Target, acyl carrier protein: MTEQQILDKVQSIVSEQLGVERSQISPNASFTHDLGADSLDNVELVMAMEEEFDLEIPDSAAEQITTIQQAVDYILQHKKSLSQNNLSQNN

Starting antibody Fv (each chain numbered sequentially; H: marks heavy-chain residues, L: light-chain residues, and target residues have no prefix): VH: QVQLVQSGAEVKKPGASVKVSCKASGYTFTGYYIHWVRQAPGQGLEWMGYILIKVGLTKYAQNFQDRVTMTRDTSISTAYMELSRLRSDDTAVYYCARPLFRSALSNFLEYWGQGTTVTVSS VL: DIVMSQSPSSLSASVGDRVTITCKSSQSIYHIVWEKDMLAWYQQKPGKSPKLLIYWASTRASGVPDRFSGSGSGTDFTLTISSLQPEDFATYYCQQGARVTTFGQGTKLEIK

In silico complex, binder last:
Amino acid sequence: MTEQQILDKVQSIVSEQLGVERSQISPNASFTHDLGADSLDNVELVMAMEEEFDLEIPDSAAEQITTIQQAVDYILQHKKSLSQNNLSQNN
Amino acid sequence: QVQLVQSGAEVKKPGASVKVSCKASGYTFTGYYIHWVRQAPGQGLEWMGYILIKVGLTKYAQNFQDRVTMTRDTSISTAYMELSRLRSDDTAVYYCARPLFRSALSNFLEYWGQGTTVTVSS
Amino acid sequence: DIVMSQSPSSLSASVGDRVTITCKSSQSIYHIVWEKDMLAWYQQKPGKSPKLLIYWASTRASGVPDRFSGSGSGTDFTLTISSLQPEDFATYYCQQGARVTTFGQGTKLEIK
């Protein structure tokens, strides 16, 4: 997936979960401060991203993901890391 | 195999509380939500809310918000629903259910407990 | 809350008949991430827990016979049983499966 494809999917997840128009979700928006996510929303957003992108986001990483772009960057890097493994595992 | 086993039938008086248990097996309990759904005699299904087992956070249907409490004990893979200030119209079968998918964006309920009959009478 | 309205409330039919049950939501239940409608169908027999038949409007759940099919989109949905069997006499519920989920009032299918 390209960075833009990941961004589009993350924006769609956030729009559905938080009830915010997709066009208004900037990459630099904070989930909590700009988009109004509460603690339940944040946990549910992480779980939705894990399910959509078929990856695991450890709690320590989730705590550091506070903006749309940070989520995109994490997903992009961990999808690349999995594809670079010469013991590649099918999901 | 995924299994949800609920506590036995309860008879209560108006004003009391009831706490129904739901013991999960056959999957990673902390990986999923548990929903609670009730059904009054001869009536349809009424969603009461869910609990996100991993962290214990809840969302309740609006008409139960002030009377329902959903909890869990991950050490024994058991979810609980407590309904307080019982009325005769709370007489119903109460179900726990686990969704097919992990995220709350898609809450299709694949696995159901056997149901717990709660009768509220004077 | 999204209201789910089923039609008819009850239905009599014979073994071998083709049966249709409809469900209408008060607003669109299309999910932009999965690109699917958030609609499920359940079967419930007296004294038993509900059984998931169809999710995402048209996907059969595991172990559900081919005679059960779902269709529709947006706000209007249909469950079809192509050739009714004796074990199909039950009450059927639709559900919108978004974060705050709601059920239709049910359709009772009786043998004629």

All structures and outcomes here are computed predictions, and none has been checked by experiment.

## Variant 1: L:H31S

Problem: How does L:H31S, in CDR-L1, alter binding to the target?

Solution: It greatly boosts predicted binding. The histidine only rests against E16, on a target helix, whereas serine hydrogen-bonds to it. L:V33 also gains packing and a backbone hydrogen bond with E16, though CDR-H3 loses a hydrogen bond to E51. A small hydroxyl side chain probably lets the loop settle around the E16 carboxylate. This variant becomes the incumbent, the design that further changes build on.

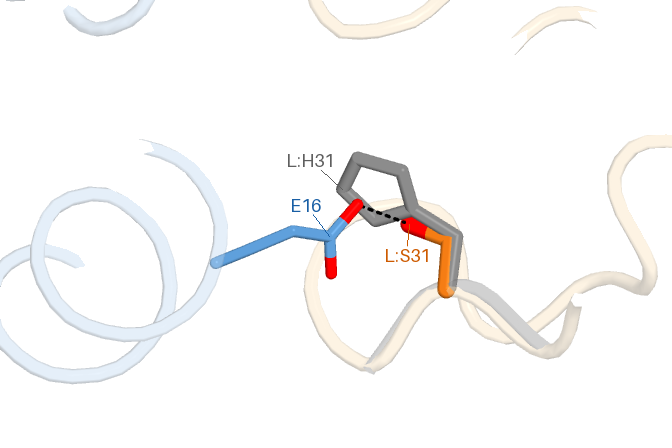
L:H31S beside E16, with the old side chain gray, the new one orange and target residues blue. Each close-up shows one of several predicted models, with close polar atoms joined by dashes; some don't hold up in repeat predictions, and the text doesn't count them.

## Variant 2: L:S31V

Problem: What is the binding outcome of L:S31V at the same position?

Solution: Severely impaired binding is predicted. Valine touches E16 but has no hydroxyl to offer it, and the backbone hydrogen bonds from L:I32 and L:V33 to E16 disappear too. The loop's hold on this glutamate seems to depend on L:31. Serine stays.

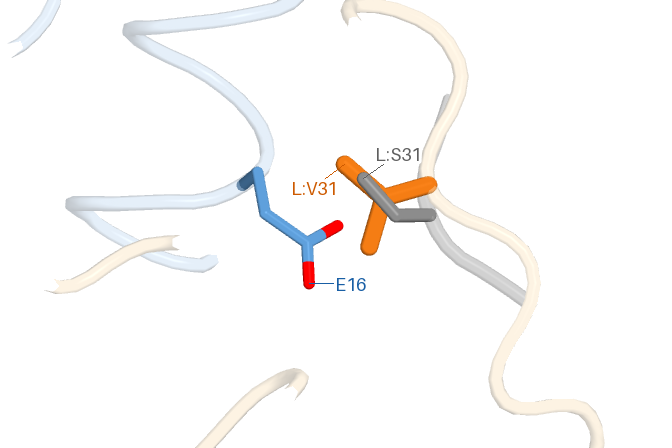
L:S31V beside target residue E16.

## Variant 3: H:K54D

Problem: Is H:K54D, in CDR-H2, favourable or unfavourable for binding?

Solution: Strongly unfavourable, by prediction. The lysine forms a salt bridge with D59, and aspartate would put one negative charge opposite another. Repulsion is a plausible cause, but the variant cannot be placed reliably on the target, so its contacts are unknown. The incumbent stands.

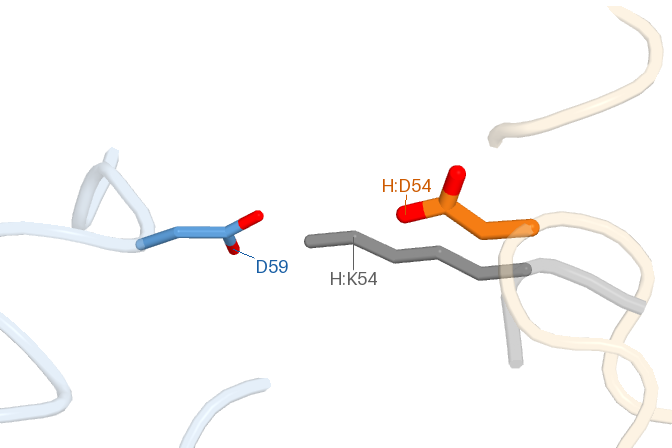
H:K54D with target residue D59.

## Variant 4: H:L57D

Problem: Is H:L57D, also in CDR-H2, likely to hurt the interaction?

Solution: Yes, it is predicted to hurt. Leucine lies against S39 and L40, while aspartate reaches only L40. CDR-H3 also loses a backbone hydrogen bond to E51 and packing against E44. A carboxylate is presumably a poor neighbour for the nonpolar L40. Leucine is kept.

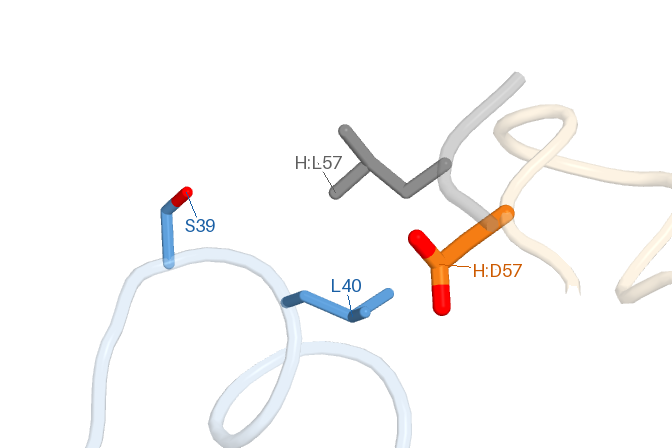
H:L57D with target residues S39 and L40.

## Variant 5: H:L57R

Problem: What does H:L57R do to binding?

Solution: It erodes predicted binding. Arginine keeps the L40 contact and forms salt bridges with D38, D41 and E44. However, it gives up S39, H:Y50 loses its hydrogen bond to E44, H:L52 leaves V43, and H:S103 loses its backbone bond to E51. Since both charges fare worse, this position appears to prefer a nonpolar side chain. The incumbent is unchanged.

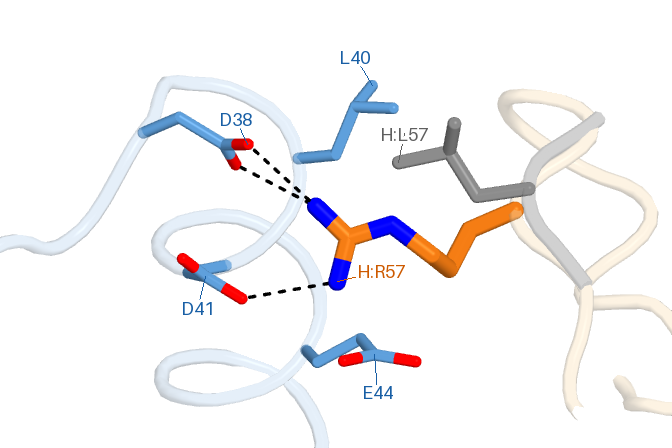
H:L57R with target residues D38, L40, D41 and E44, the old binder superimposed on the new pose.

## Variant 6: H:S103D

Problem: How would you characterise binding after H:S103D, in CDR-H3?

Solution: Badly impaired, in the model. Both residues touch A48, but serine's backbone hydrogen bond to E51 gives way to a carboxylate close to that glutamate. H:R102 loses its backbone bond to E51 as well, which suggests that the like charges push the loop away. Serine remains.

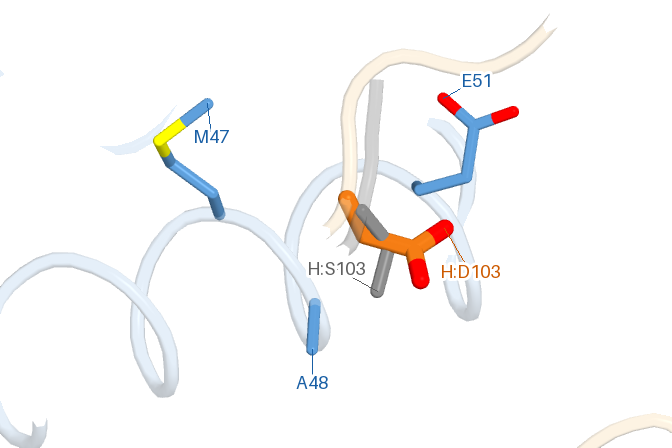
H:S103D with target residues M47, A48 and E51.

## Variant 7: H:Y33H

Problem: Does H:Y33H, in CDR-H1, count as favourable or unfavourable?

Solution: Favourable for predicted binding. Histidine preserves tyrosine's hydrogen bond to E44 without pressing against that residue. H:Y50 now packs there instead, and H:L52 gains contact with L40. The smaller ring may supply the polar contact while letting its neighbours move closer. This variant becomes the incumbent.

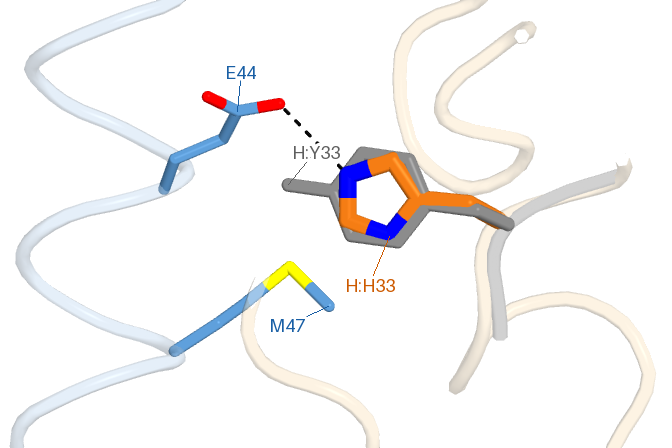
H:Y33H with target residues E44 and M47.

## Variant 8: H:A104W

Problem: Would you expect H:A104W, in CDR-H3, to harm the interaction?

Solution: Yes, the predicted harm is large. Alanine sits against E44, whereas tryptophan only grazes A48. Its neighbours suffer too: H:F101 leaves E51, H:S103 leaves A48, and H:R102 loses its salt bridge with E50. The bulky ring probably cannot fit without displacing the loop. Alanine is retained.

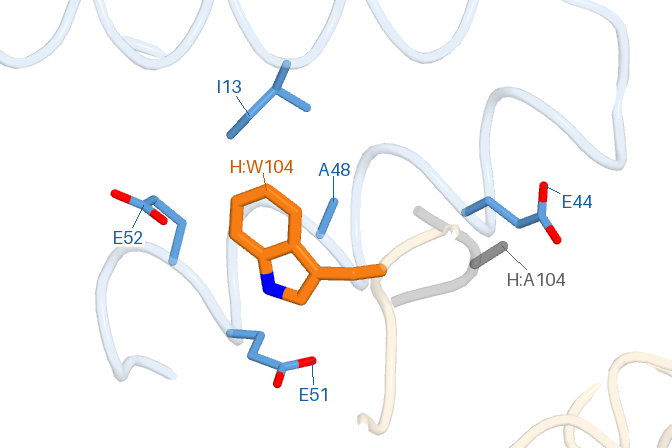
H:A104W with target residues I13, E44, A48, E51 and E52.

## Variant 9: L:V33N

Problem: How does L:V33N, in CDR-L1, affect binding?

Solution: It sharply erodes computed binding. Valine nestles against S12, I13 and E16. Asparagine keeps the first two contacts and the backbone hydrogen bond to E16, but no longer packs against that glutamate. So modest a difference does not fully explain the drop, though partly burying a polar amide beside I13 may contribute. Valine stays.

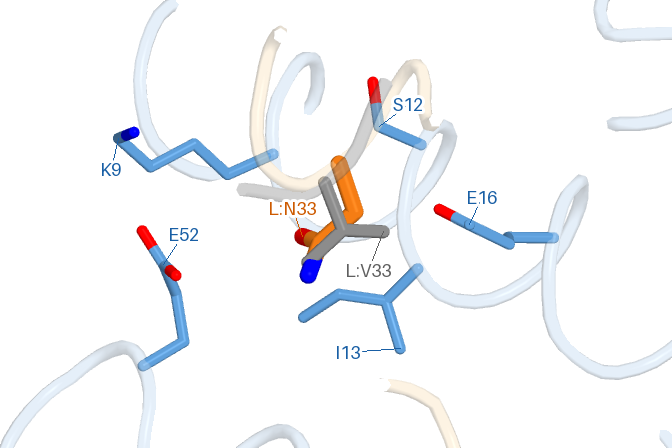
L:V33N with target residues K9, S12, I13, E16 and E52.

## Variant 10: H:L52Y

Problem: What binding outcome follows from H:L52Y, in CDR-H2?

Solution: Greatly impaired binding is expected. Leucine covers a hydrophobic patch formed by L40, V43 and M47 along one face of a helix. Tyrosine holds V43 and M47 but loses L40, and a new contact between H:H33 and M47 does not compensate. The long, flat ring probably matches this surface less well than branched leucine. The incumbent holds.

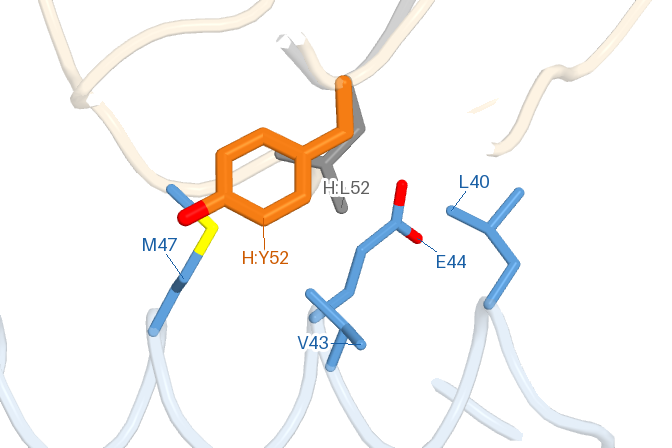
H:L52Y with target residues L40, V43, E44 and M47.

## Variant 11: L:V33Q

Problem: Is L:V33Q a favourable or an unfavourable change?

Solution: Highly unfavourable for modelled binding. Glutamine retains I13 and the backbone hydrogen bond to E16, but loses valine's packing against S12 and E16. H:L105 also parts from E16. As with asparagine, a polar amide seems a poor substitute for a compact nonpolar group. The change is dropped.

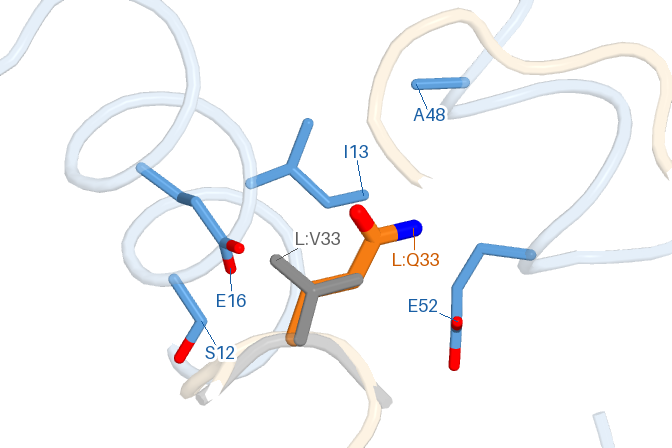
L:V33Q with target residues S12, I13, E16, A48 and E52.

## Variant 12: H:F101G and L:R99K

Problem: Are H:F101G in CDR-H3 and L:R99K in CDR-L3, made together, likely to hurt the interaction?

Solution: No, they are predicted to help. Phenylalanine's packing against E51 and arginine's salt bridges with D41 and E44 vanish, and neither new residue makes a lasting target contact. Elsewhere, H:S103 shifts its packing from A48 to E51, H:A104 replaces H:R102 in bonding to E51 through the backbone, and L:W34 reaches A48. The loops may settle into a better fit, but neither change can be credited alone. Both enter the incumbent.

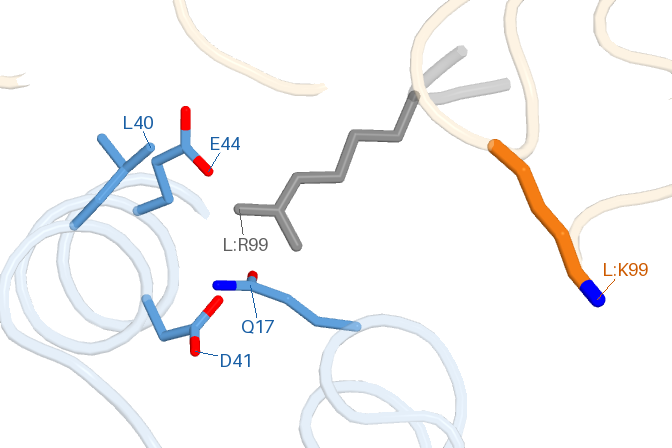
L:R99K with target residues Q17, L40, D41 and E44.

## Variant 13: H:S103K and L:V33H

Problem: What do H:S103K and L:V33H together do to binding?

Solution: They heavily erode predicted binding. Lysine stretches across E44, M47, A48 and E51 but lacks serine's backbone hydrogen bond to E51. Histidine keeps S12 and I13, trades packing against E16 for a backbone bond, and hydrogen-bonds to E52, which L:W34 no longer touches. The larger side chains may crowd the interface, although their effects cannot be separated. Neither is carried forward.

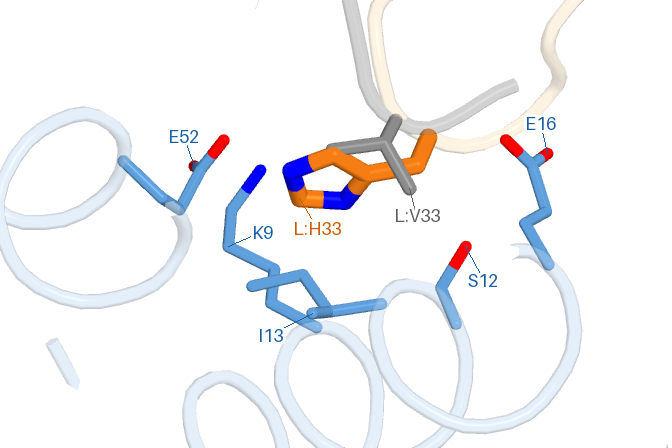
L:V33H with target residues K9, S12, I13, E16 and E52.

## Variant 14: L:V33Y

Problem: How would you describe binding with L:V33Y?

Solution: Much impaired, according to the prediction. Tyrosine keeps all of valine's packing partners and adds a hydrogen bond to E52. Yet L:I32 loses its backbone bond to E16, and L:W34 comes away from A48 and E51. The ring apparently gains its extra reach at its neighbours' expense. The incumbent keeps valine.

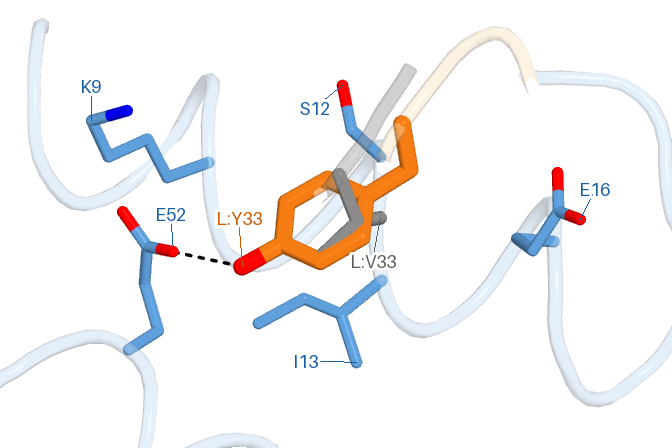
L:V33Y with target residues K9, S12, I13, E16 and E52.

## Variant 15: H:S103G

Problem: Is H:S103G favourable or unfavourable for binding?

Solution: Very unfavourable, as computed. Serine rests against E51 and bonds to it through the backbone. With glycine, the model finds no dependable arrangement of the complex, so there are no new contacts to interpret. Another glycine near H:G101 may leave the loop too flexible. Serine is kept.

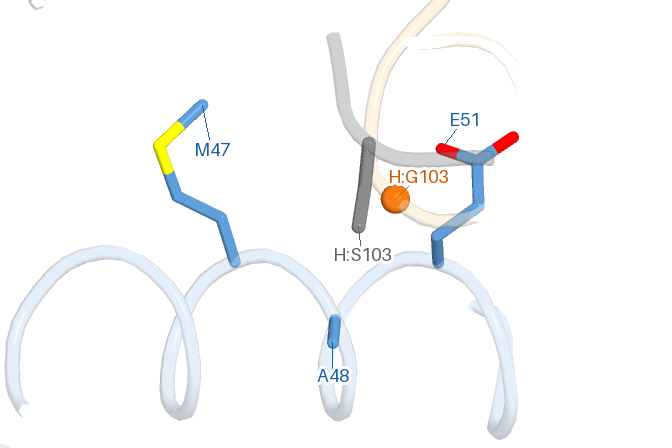
H:S103G with target residues M47, A48 and E51.

## Variant 16: L:S31G

Problem: Is L:S31G likely to weaken the interaction?

Solution: Yes, it is predicted to weaken it. Serine's hydrogen bond to E16 is lost, and glycine scarcely reaches that residue. CDR-H3 also rearranges its contacts around A48 and E51. Taken with histidine and valine, this suggests that small size is not enough at L:31 and that the hydroxyl matters. The incumbent stands.

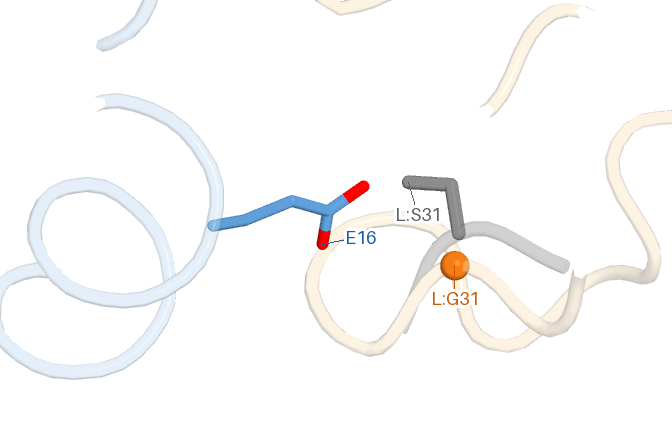
L:S31G beside target residue E16.

## The resulting design

The best design overall is variant 12, which carries H:Y33H, H:F101G, L:H31S and L:R99K. It has a confidently modelled interface and is predicted to bind far better than the starting antibody.

Its sequence: VH: QVQLVQSGAEVKKPGASVKVSCKASGYTFTGYHIHWVRQAPGQGLEWMGYILIKVGLTKYAQNFQDRVTMTRDTSISTAYMELSRLRSDDTAVYYCARPLGRSALSNFLEYWGQGTTVTVSS VL: DIVMSQSPSSLSASVGDRVTITCKSSQSIYSIVWEKDMLAWYQQKPGKSPKLLIYWASTRASGVPDRFSGSGSGTDFTLTISSLQPEDFATYYCQQGAKVTTFGQGTKLEIK

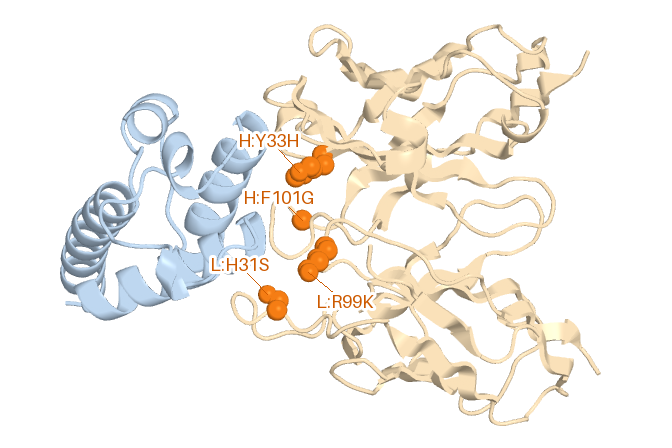
The whole final complex, with the target pale blue, the binder pale orange and side chains that differ from the start as orange spheres.

## What this target wants

The predictions favour compact hydrogen-bonding groups around the target's helical glutamates. E16 pairs with serine at L:31 and the backbone of L:I32, E44 with histidine at H:33 and H:Y50, and E51 with the backbone of H:S103 and H:A104. Lysine at H:54 supplies a positive charge opposite D59.

They also favour nonpolar side chains sized to the surface: leucine at H:52 over L40, V43 and M47, leucine at H:57 against S39 and L40, and valine at L:33 against S12, I13 and E16, with L:W34 lying across A48, E51 and E52.

The predictions argue against aspartate at H:54 or H:103, either charge at H:57, glycine at H:103, and loss of the hydroxyl at L:31. They likewise disfavour amides at L:33 and large rings at H:52, H:104 or L:33. Even on this acidic surface, an added salt bridge or hydrogen bond is not expected to help if it costs neighbouring residues their fit.